The starting design was a 93-residue minibinder that laid its third and sixth helices against the bacterial nitrogen regulatory protein P-II 2.

Target sequence: MQLVTAIIQPFMVDRLTRALRKANVPGYTVIDVEGSVNVADEPVSAMPRVRVDVAVNDARADEVMEIMANTVRTHQKGDGIVYAIPISRFVHIETGKADMKALE

Starting design: SVAAQIRWVKETLAKYAEALRNSKITQKEIEAFQKFREQQPGSGAAVKVLKDTSGKVPLERLEALLEYLEKNPGDEDVLNFLKAIMRQAVRNN

The binder's Phe33, Phe36, Phe81 and Ala84 gathered around target Phe11, while its Ile25 rested on target Met47 and Pro48. Along the sixth helix, binder Glu76, Lys83 and Arg87 formed salt bridges with target Arg18, Asp14 and Asp32, respectively.

Every structure and outcome here was computed, with nothing measured in a lab. Each step added mutations to the parent sequence, meaning the best binder up to that point.

## Step 1: Four basic residues

Lys28, which lay against target Met47, became Arg. Lys83, Arg87 and Arg91, which met target Asp14 and Asp32, all became His. The modeled complex suggested much looser binding, and no reliable pose emerged. Histidine is shorter and mostly uncharged, so it probably could not sustain the salt bridges.

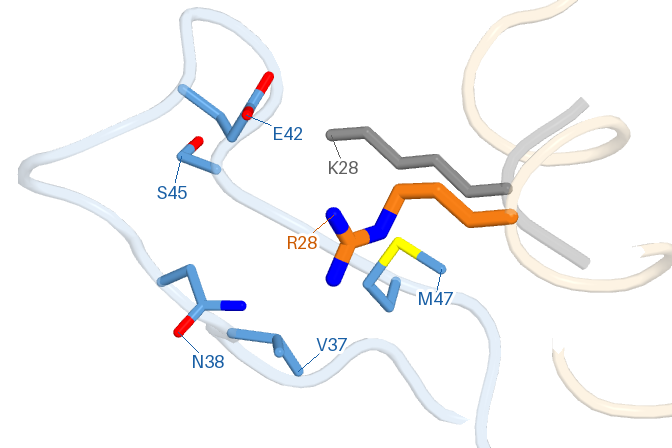
Lys28 to Arg near target Glu42 and Met47, with the old side chain gray, the new one orange and target residues blue. Only one of the repeated predictions is pictured each time, with dashes for its possible hydrogen bonds; the text counts only contacts that most of the models share.

## Step 2: Positions 25 and 80

Ile25, on target Met47 and Pro48, became Val, and Asn80, against target Asp14, became Gly. The pair was expected to improve binding and became the parent sequence. Val25 kept only Pro48, and Gly80 merely grazed the target. Binder Phe36 reached target Arg15 and binder Asp77 paired with target Arg18, although Ala84 left target Phe11. A subtle reseating may explain the gain.

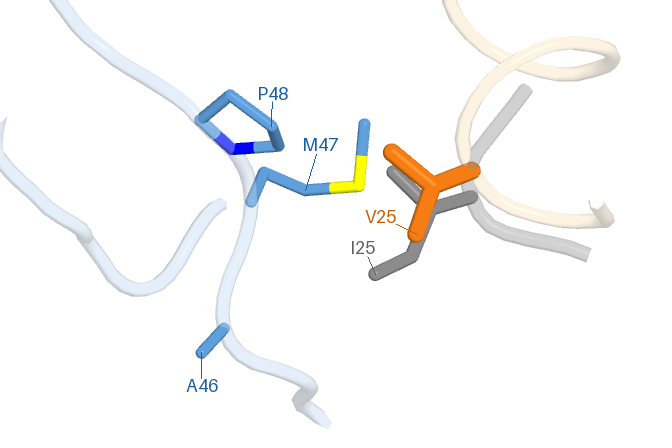
Ile25 to Val beside target Met47 and Pro48.

## Step 3: Three acids and an alanine

Gln5 to Glu and Gly74 to Asp altered residues without steady target contacts. Glu76, paired with target Arg18, became Asp, and Arg91, against target Asp32, became Ala. Under this variant, the predicted interaction was about the same, so the parent sequence stayed. Asp76 touched Arg18 without a salt bridge, and Ala91 lost contact, suggesting that neither original interaction was essential.

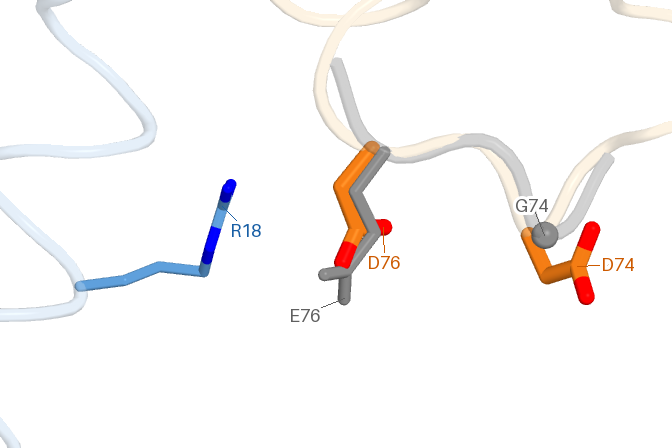
Glu76 to Asp and Gly74 to Asp, with target Arg18.

## Step 4: Charges on both helices

Lys35, on target Gln76, became Tyr. Three salt-bridging residues also changed: Glu76 to Gln, Asp77 to Arg and Lys83 to Gln. Their target partners had been Arg18, both Arg15 and Arg18, and Asp14, respectively. Predicted binding went down sharply, leaving no dependable pose. Removing those pairings while pointing an arginine at two others plausibly spoiled the charge match.

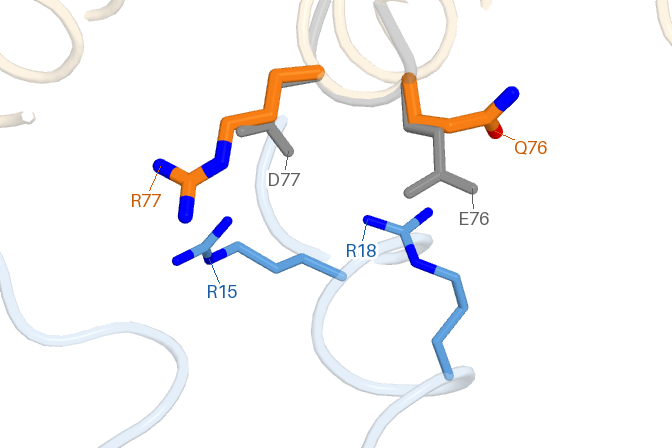
Asp77 to Arg and Glu76 to Gln, overlaid on the parent's pose near target Arg15 and Arg18.

## Step 5: Positions 29 and 35

Glu29, which brushed target Pro10, Met47 and Pro48, became Arg, and Lys35, on target Gln76, became Thr. When these were modeled, the complex was strongly destabilized and its pose uncertain. The modest original contacts did not explain so large a loss.

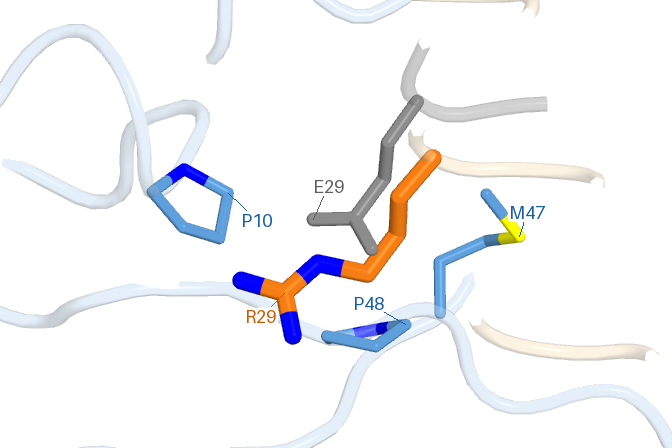
Glu29 to Arg near target Pro10, Met47 and Pro48.

## Step 6: Positions 33, 35, 76 and 91

The mutations were Phe33 to Glu, Lys35 to Gln, Glu76 to Lys and Arg91 to Val. The old residues had touched target Phe11, Gln76, Arg18 and Asp32, respectively. The model suggested far looser binding. Glu33 still met Phe11 and paired with target Arg15, but Lys76 formed no bridge, and binder Val25 and Lys28 lost their contacts. One new salt bridge apparently could not offset those losses and a charge beside Phe11.

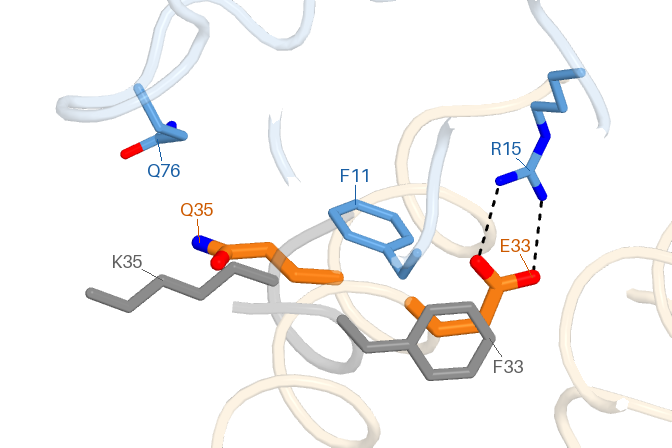
Phe33 to Glu and Lys35 to Gln, with target Phe11, Arg15 and Gln76.

## Step 7: Serines and tyrosines

Lys35, on target Gln76, and Phe36, spanning target Phe11, Met12, Arg15 and Thr74, became Ser. Gln88 and Arg91, on target Pro48 and Asp32, became Tyr. This was expected to weaken binding greatly, and no pose could be trusted. Losing the broad Phe36 ring was a likely contributor.

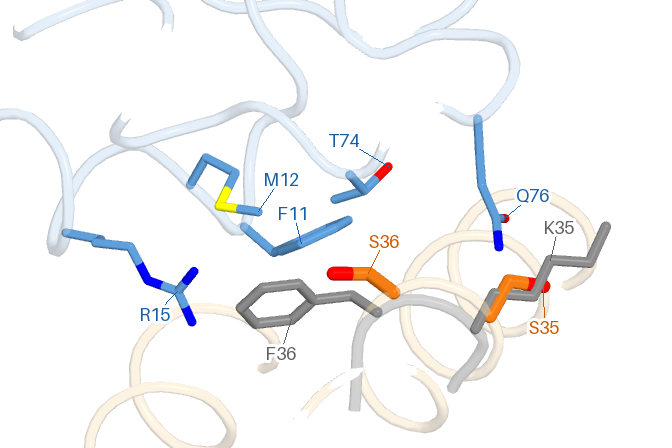
Phe36 to Ser and Lys35 to Ser, with target Phe11, Met12, Arg15, Thr74 and Gln76.

## Step 8: Two salt bridges

Glu76, paired with target Arg18, became Ser, and Lys83, paired with target Asp14, became Arg. Under this variant, the computed interaction was essentially unaffected, and the parent sequence was retained. Arg83 preserved the Asp14 bridge, while Ser76 only skimmed Arg18 and binder Asp77 lost its bridge to it. Pairing with Arg18 seemed dispensable here.

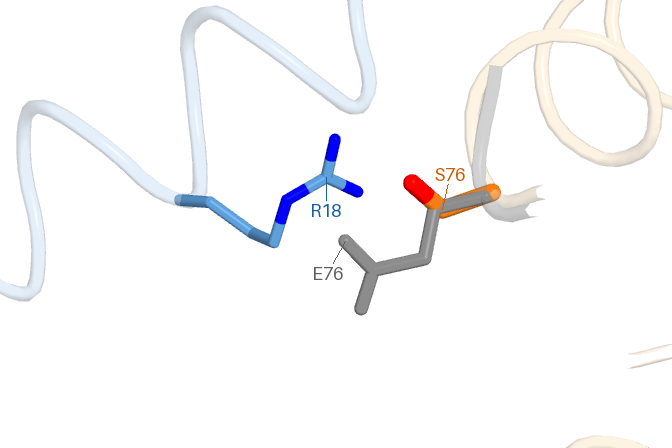
Glu76 to Ser beside target Arg18.

## Step 9: The fourth helix

Ala45 to Glu and Lys51 to Gln changed residues with no lasting target contact. Predicted binding stayed put, as did the parent sequence. The new side chains also remained clear of the target, which probably explained the indifference.

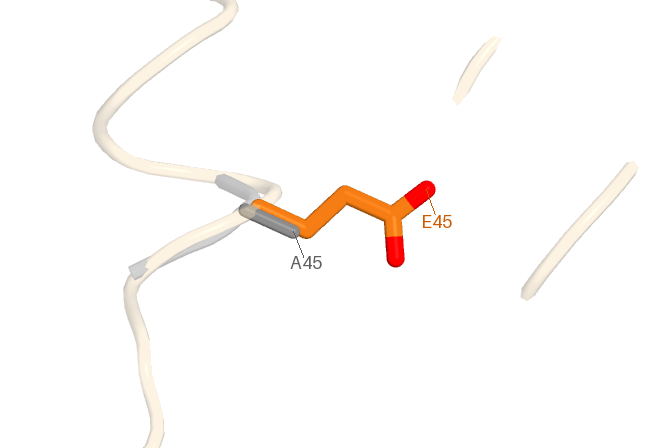
Ala45 to Glu, with no target residue close enough to draw.

## Step 10: Positions 25, 28, 80 and 83

Val25, on target Pro48, became Thr, and Lys28, which met target Glu42 and Met47, became Leu. Gly80, grazing target Phe11 and Asp14, became Met, and Lys83, paired with Asp14, became Tyr. When modeled, the complex was greatly destabilized. Thr25 kept Pro48, Leu28 touched target Val44 and Met47, and Met80 lay against Asp14. However, both lysine salt bridges vanished and Tyr83 found no partner, suggesting that nonpolar contact was a poor substitute for charge pairing.

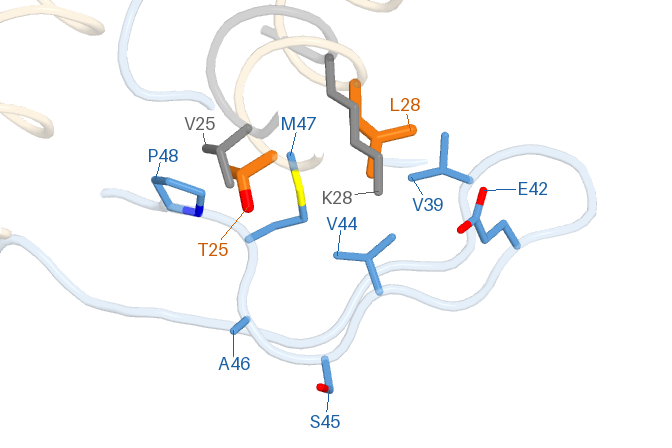
Lys28 to Leu and Val25 to Thr, with target Glu42, Val44, Met47 and Pro48.

## Step 11: Positions 29 and 36

Glu29, lightly touching target Pro10, Met47 and Pro48, became Asp. Phe36, over target Phe11, Met12, Arg15 and Thr74, became Leu. The prediction suggested much looser binding, with no settled pose. Leucine may cover that patch less well than a flat ring, though Asp29 could also have been responsible.

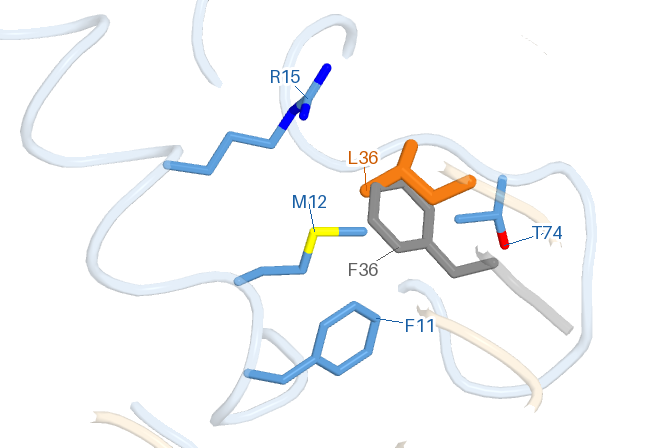
Phe36 to Leu near target Phe11, Met12, Arg15 and Thr74.

## Step 12: Positions 29, 40, 83 and 91

Glu29 again became Asp, and Gln40, which grazed target Arg15, became Arg. Lys83 to Arg and Arg91 to Leu altered the partners of target Asp14 and Asp32. The set was expected to weaken binding severely and yielded no convincing pose. Arg83 had been tolerated earlier, so suspicion fell on Asp29, on Arg40 repelling Arg15, or on leucine beside an acid.

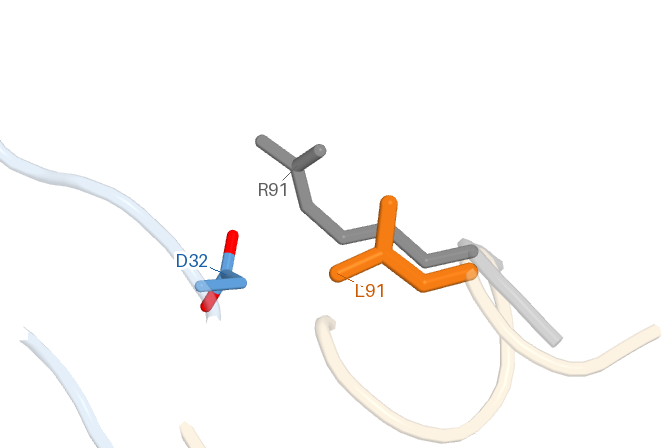
Arg91 to Leu beside target Asp32.

## Step 13: Two phenylalanines

Phe33 became Arg and Phe36 became Thr, replacing two rings that rested on target Phe11. Under this variant, the interaction was predicted to be heavily disfavored, and its geometry was unresolved. Polar side chains presumably left Phe11 without enough hydrophobic cover.

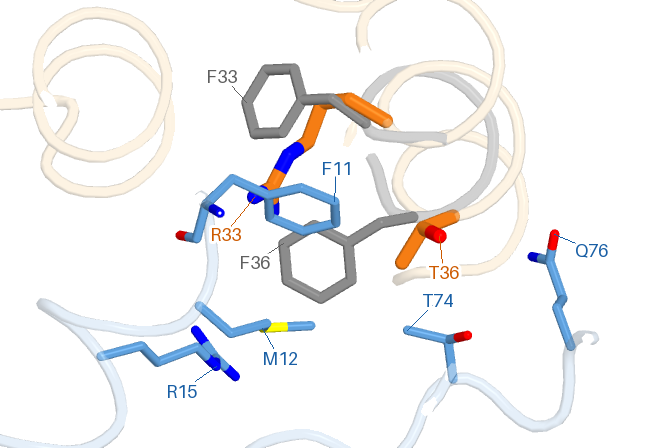
Phe36 to Thr and Phe33 to Arg, overlaid on the parent's pose near target Phe11, Met12 and Thr74.

## Step 14: Neighboring arginines

Ala32, which skimmed target Gln9 and Phe11, and Phe33, on Phe11, both became Arg. Computed binding fell steeply, without a credible pose. Two bulky charges were probably hard to accommodate against an aromatic ring.

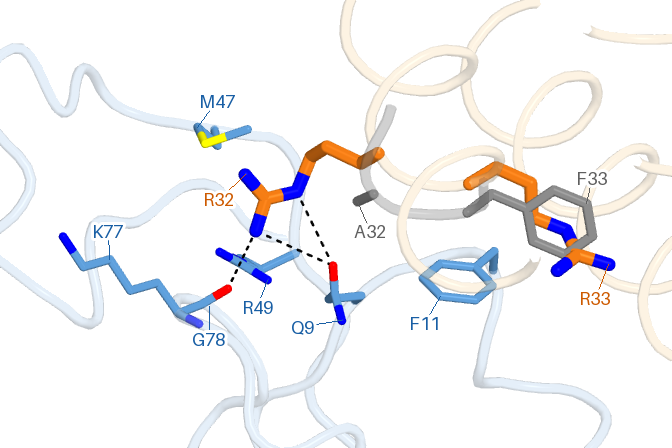
Ala32 to Arg and Phe33 to Arg near target Gln9 and Phe11.

## Step 15: Positions 35 and 36

Lys35, on target Gln76, became Leu, and Phe36, on the target's Phe11 patch, became Arg. When these were modeled, the complex was badly destabilized and could not be placed reliably. Arg36 would bring charge onto a largely nonpolar surface and close to target Arg15, a plausible cause.

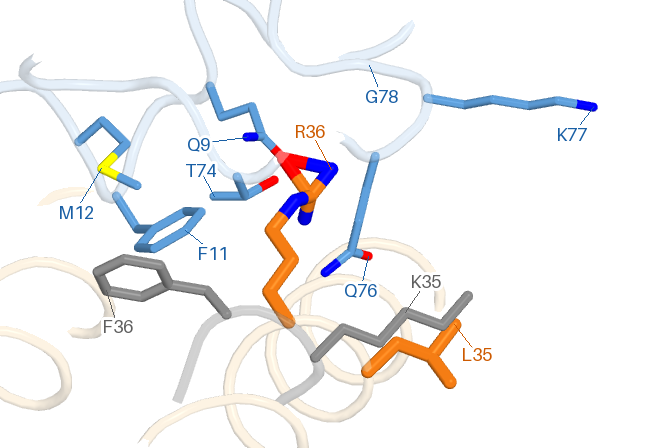
Phe36 to Arg and Lys35 to Leu, with target Phe11, Met12, Thr74 and Gln76.

## Step 16: Positions 17, 25, 45 and 80

Ala17 to Pro and Ala45 to Glu changed residues away from the interface. Val25, on target Pro48, returned to Ile, and Gly80, grazing target Phe11 and Asp14, became Asp. The modeled complex suggested tighter binding, making this the parent sequence.

Ile25 regained target Met47, and binder Ala84 returned to Phe11. Asp80 paired with target Arg18 despite sitting near the like-charged Asp14. Those gains may have outweighed binder Asp77 losing Arg18 and Phe36 losing target Arg15, but no single mutation could be credited.

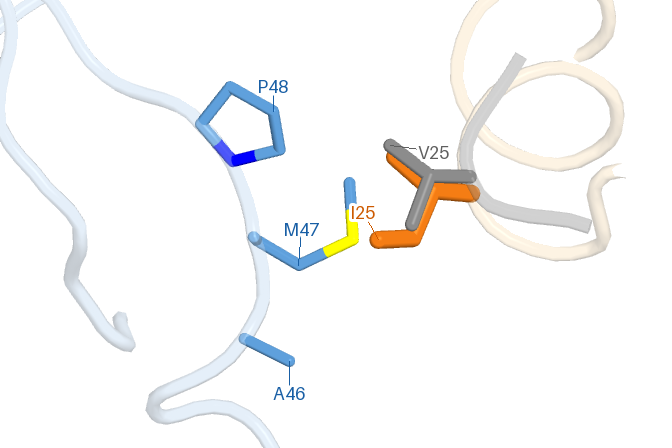
Val25 to Ile beside target Met47 and Pro48.

## Step 17: Positions 37 and 81

Arg37, without a steady target contact, became Lys, and Phe81, on target Phe11, became Leu. The pair was expected to improve binding and was carried forward. Leu81 still touched Phe11, Lys37 stayed clear of the target, and binder Phe36 recovered target Arg15. The smaller leucine may have let the helices settle better, though its effect was not isolated.

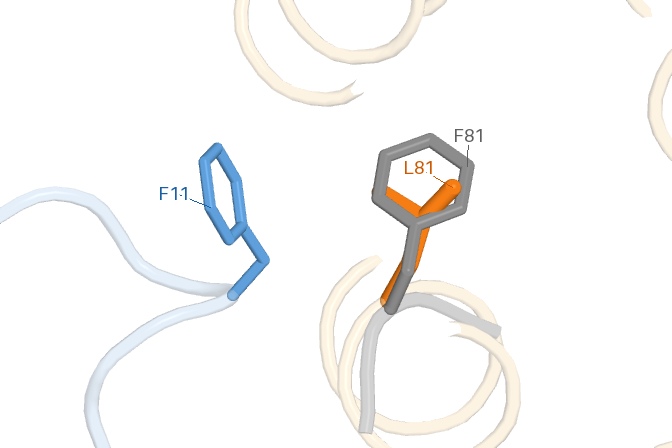
Phe81 to Leu against target Phe11.

## What the predictions favor

Step 17 gave the best design, predicted to bind far better than the start, with a confidently modeled interface. Its net mutations were Ala17 to Pro, Arg37 to Lys, Ala45 to Glu, Asn80 to Asp and Phe81 to Leu.

Final design: SVAAQIRWVKETLAKYPEALRNSKITQKEIEAFQKFKEQQPGSGEAVKVLKDTSGKVPLERLEALLEYLEKNPGDEDVLDLLKAIMRQAVRNN

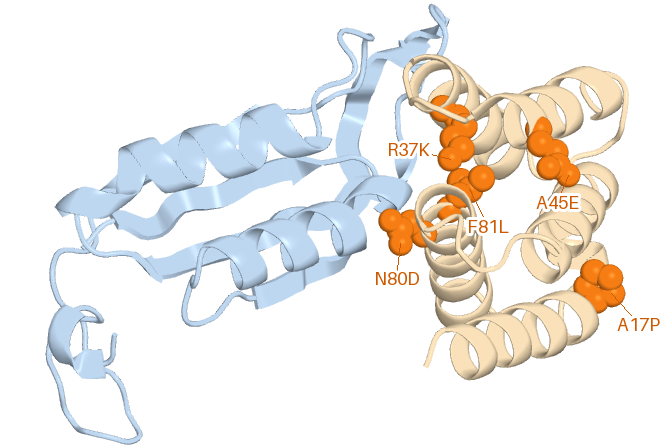
The final complex, with the target pale blue, the binder pale orange and side chains differing from the start as orange spheres.

The predictions favor hydrophobic cover for target Phe11: phenylalanines at binder positions 33 and 36, supported by Leu81 and Ala84. At binder position 25, Ile or Val suits the target's Met47 and Pro48 patch.

Around that center, they favor complementary charges. Binder Lys83 and Arg87 ended up paired with target Asp14, Lys28 with target Glu42, Asp77 with target Arg15, and Asp80 with target Arg18. Position 83 also accepted Arg, while binder Glu76 and Arg91 appeared more negotiable.

They argue against polar or charged replacements for Phe33 and Phe36, removing the positive charge at 83, and aiming positive side chains at the target's arginines. Binder Glu29 and Lys35 also seem worth keeping: every variant that changed either was predicted to bind far worse, although always alongside other mutations.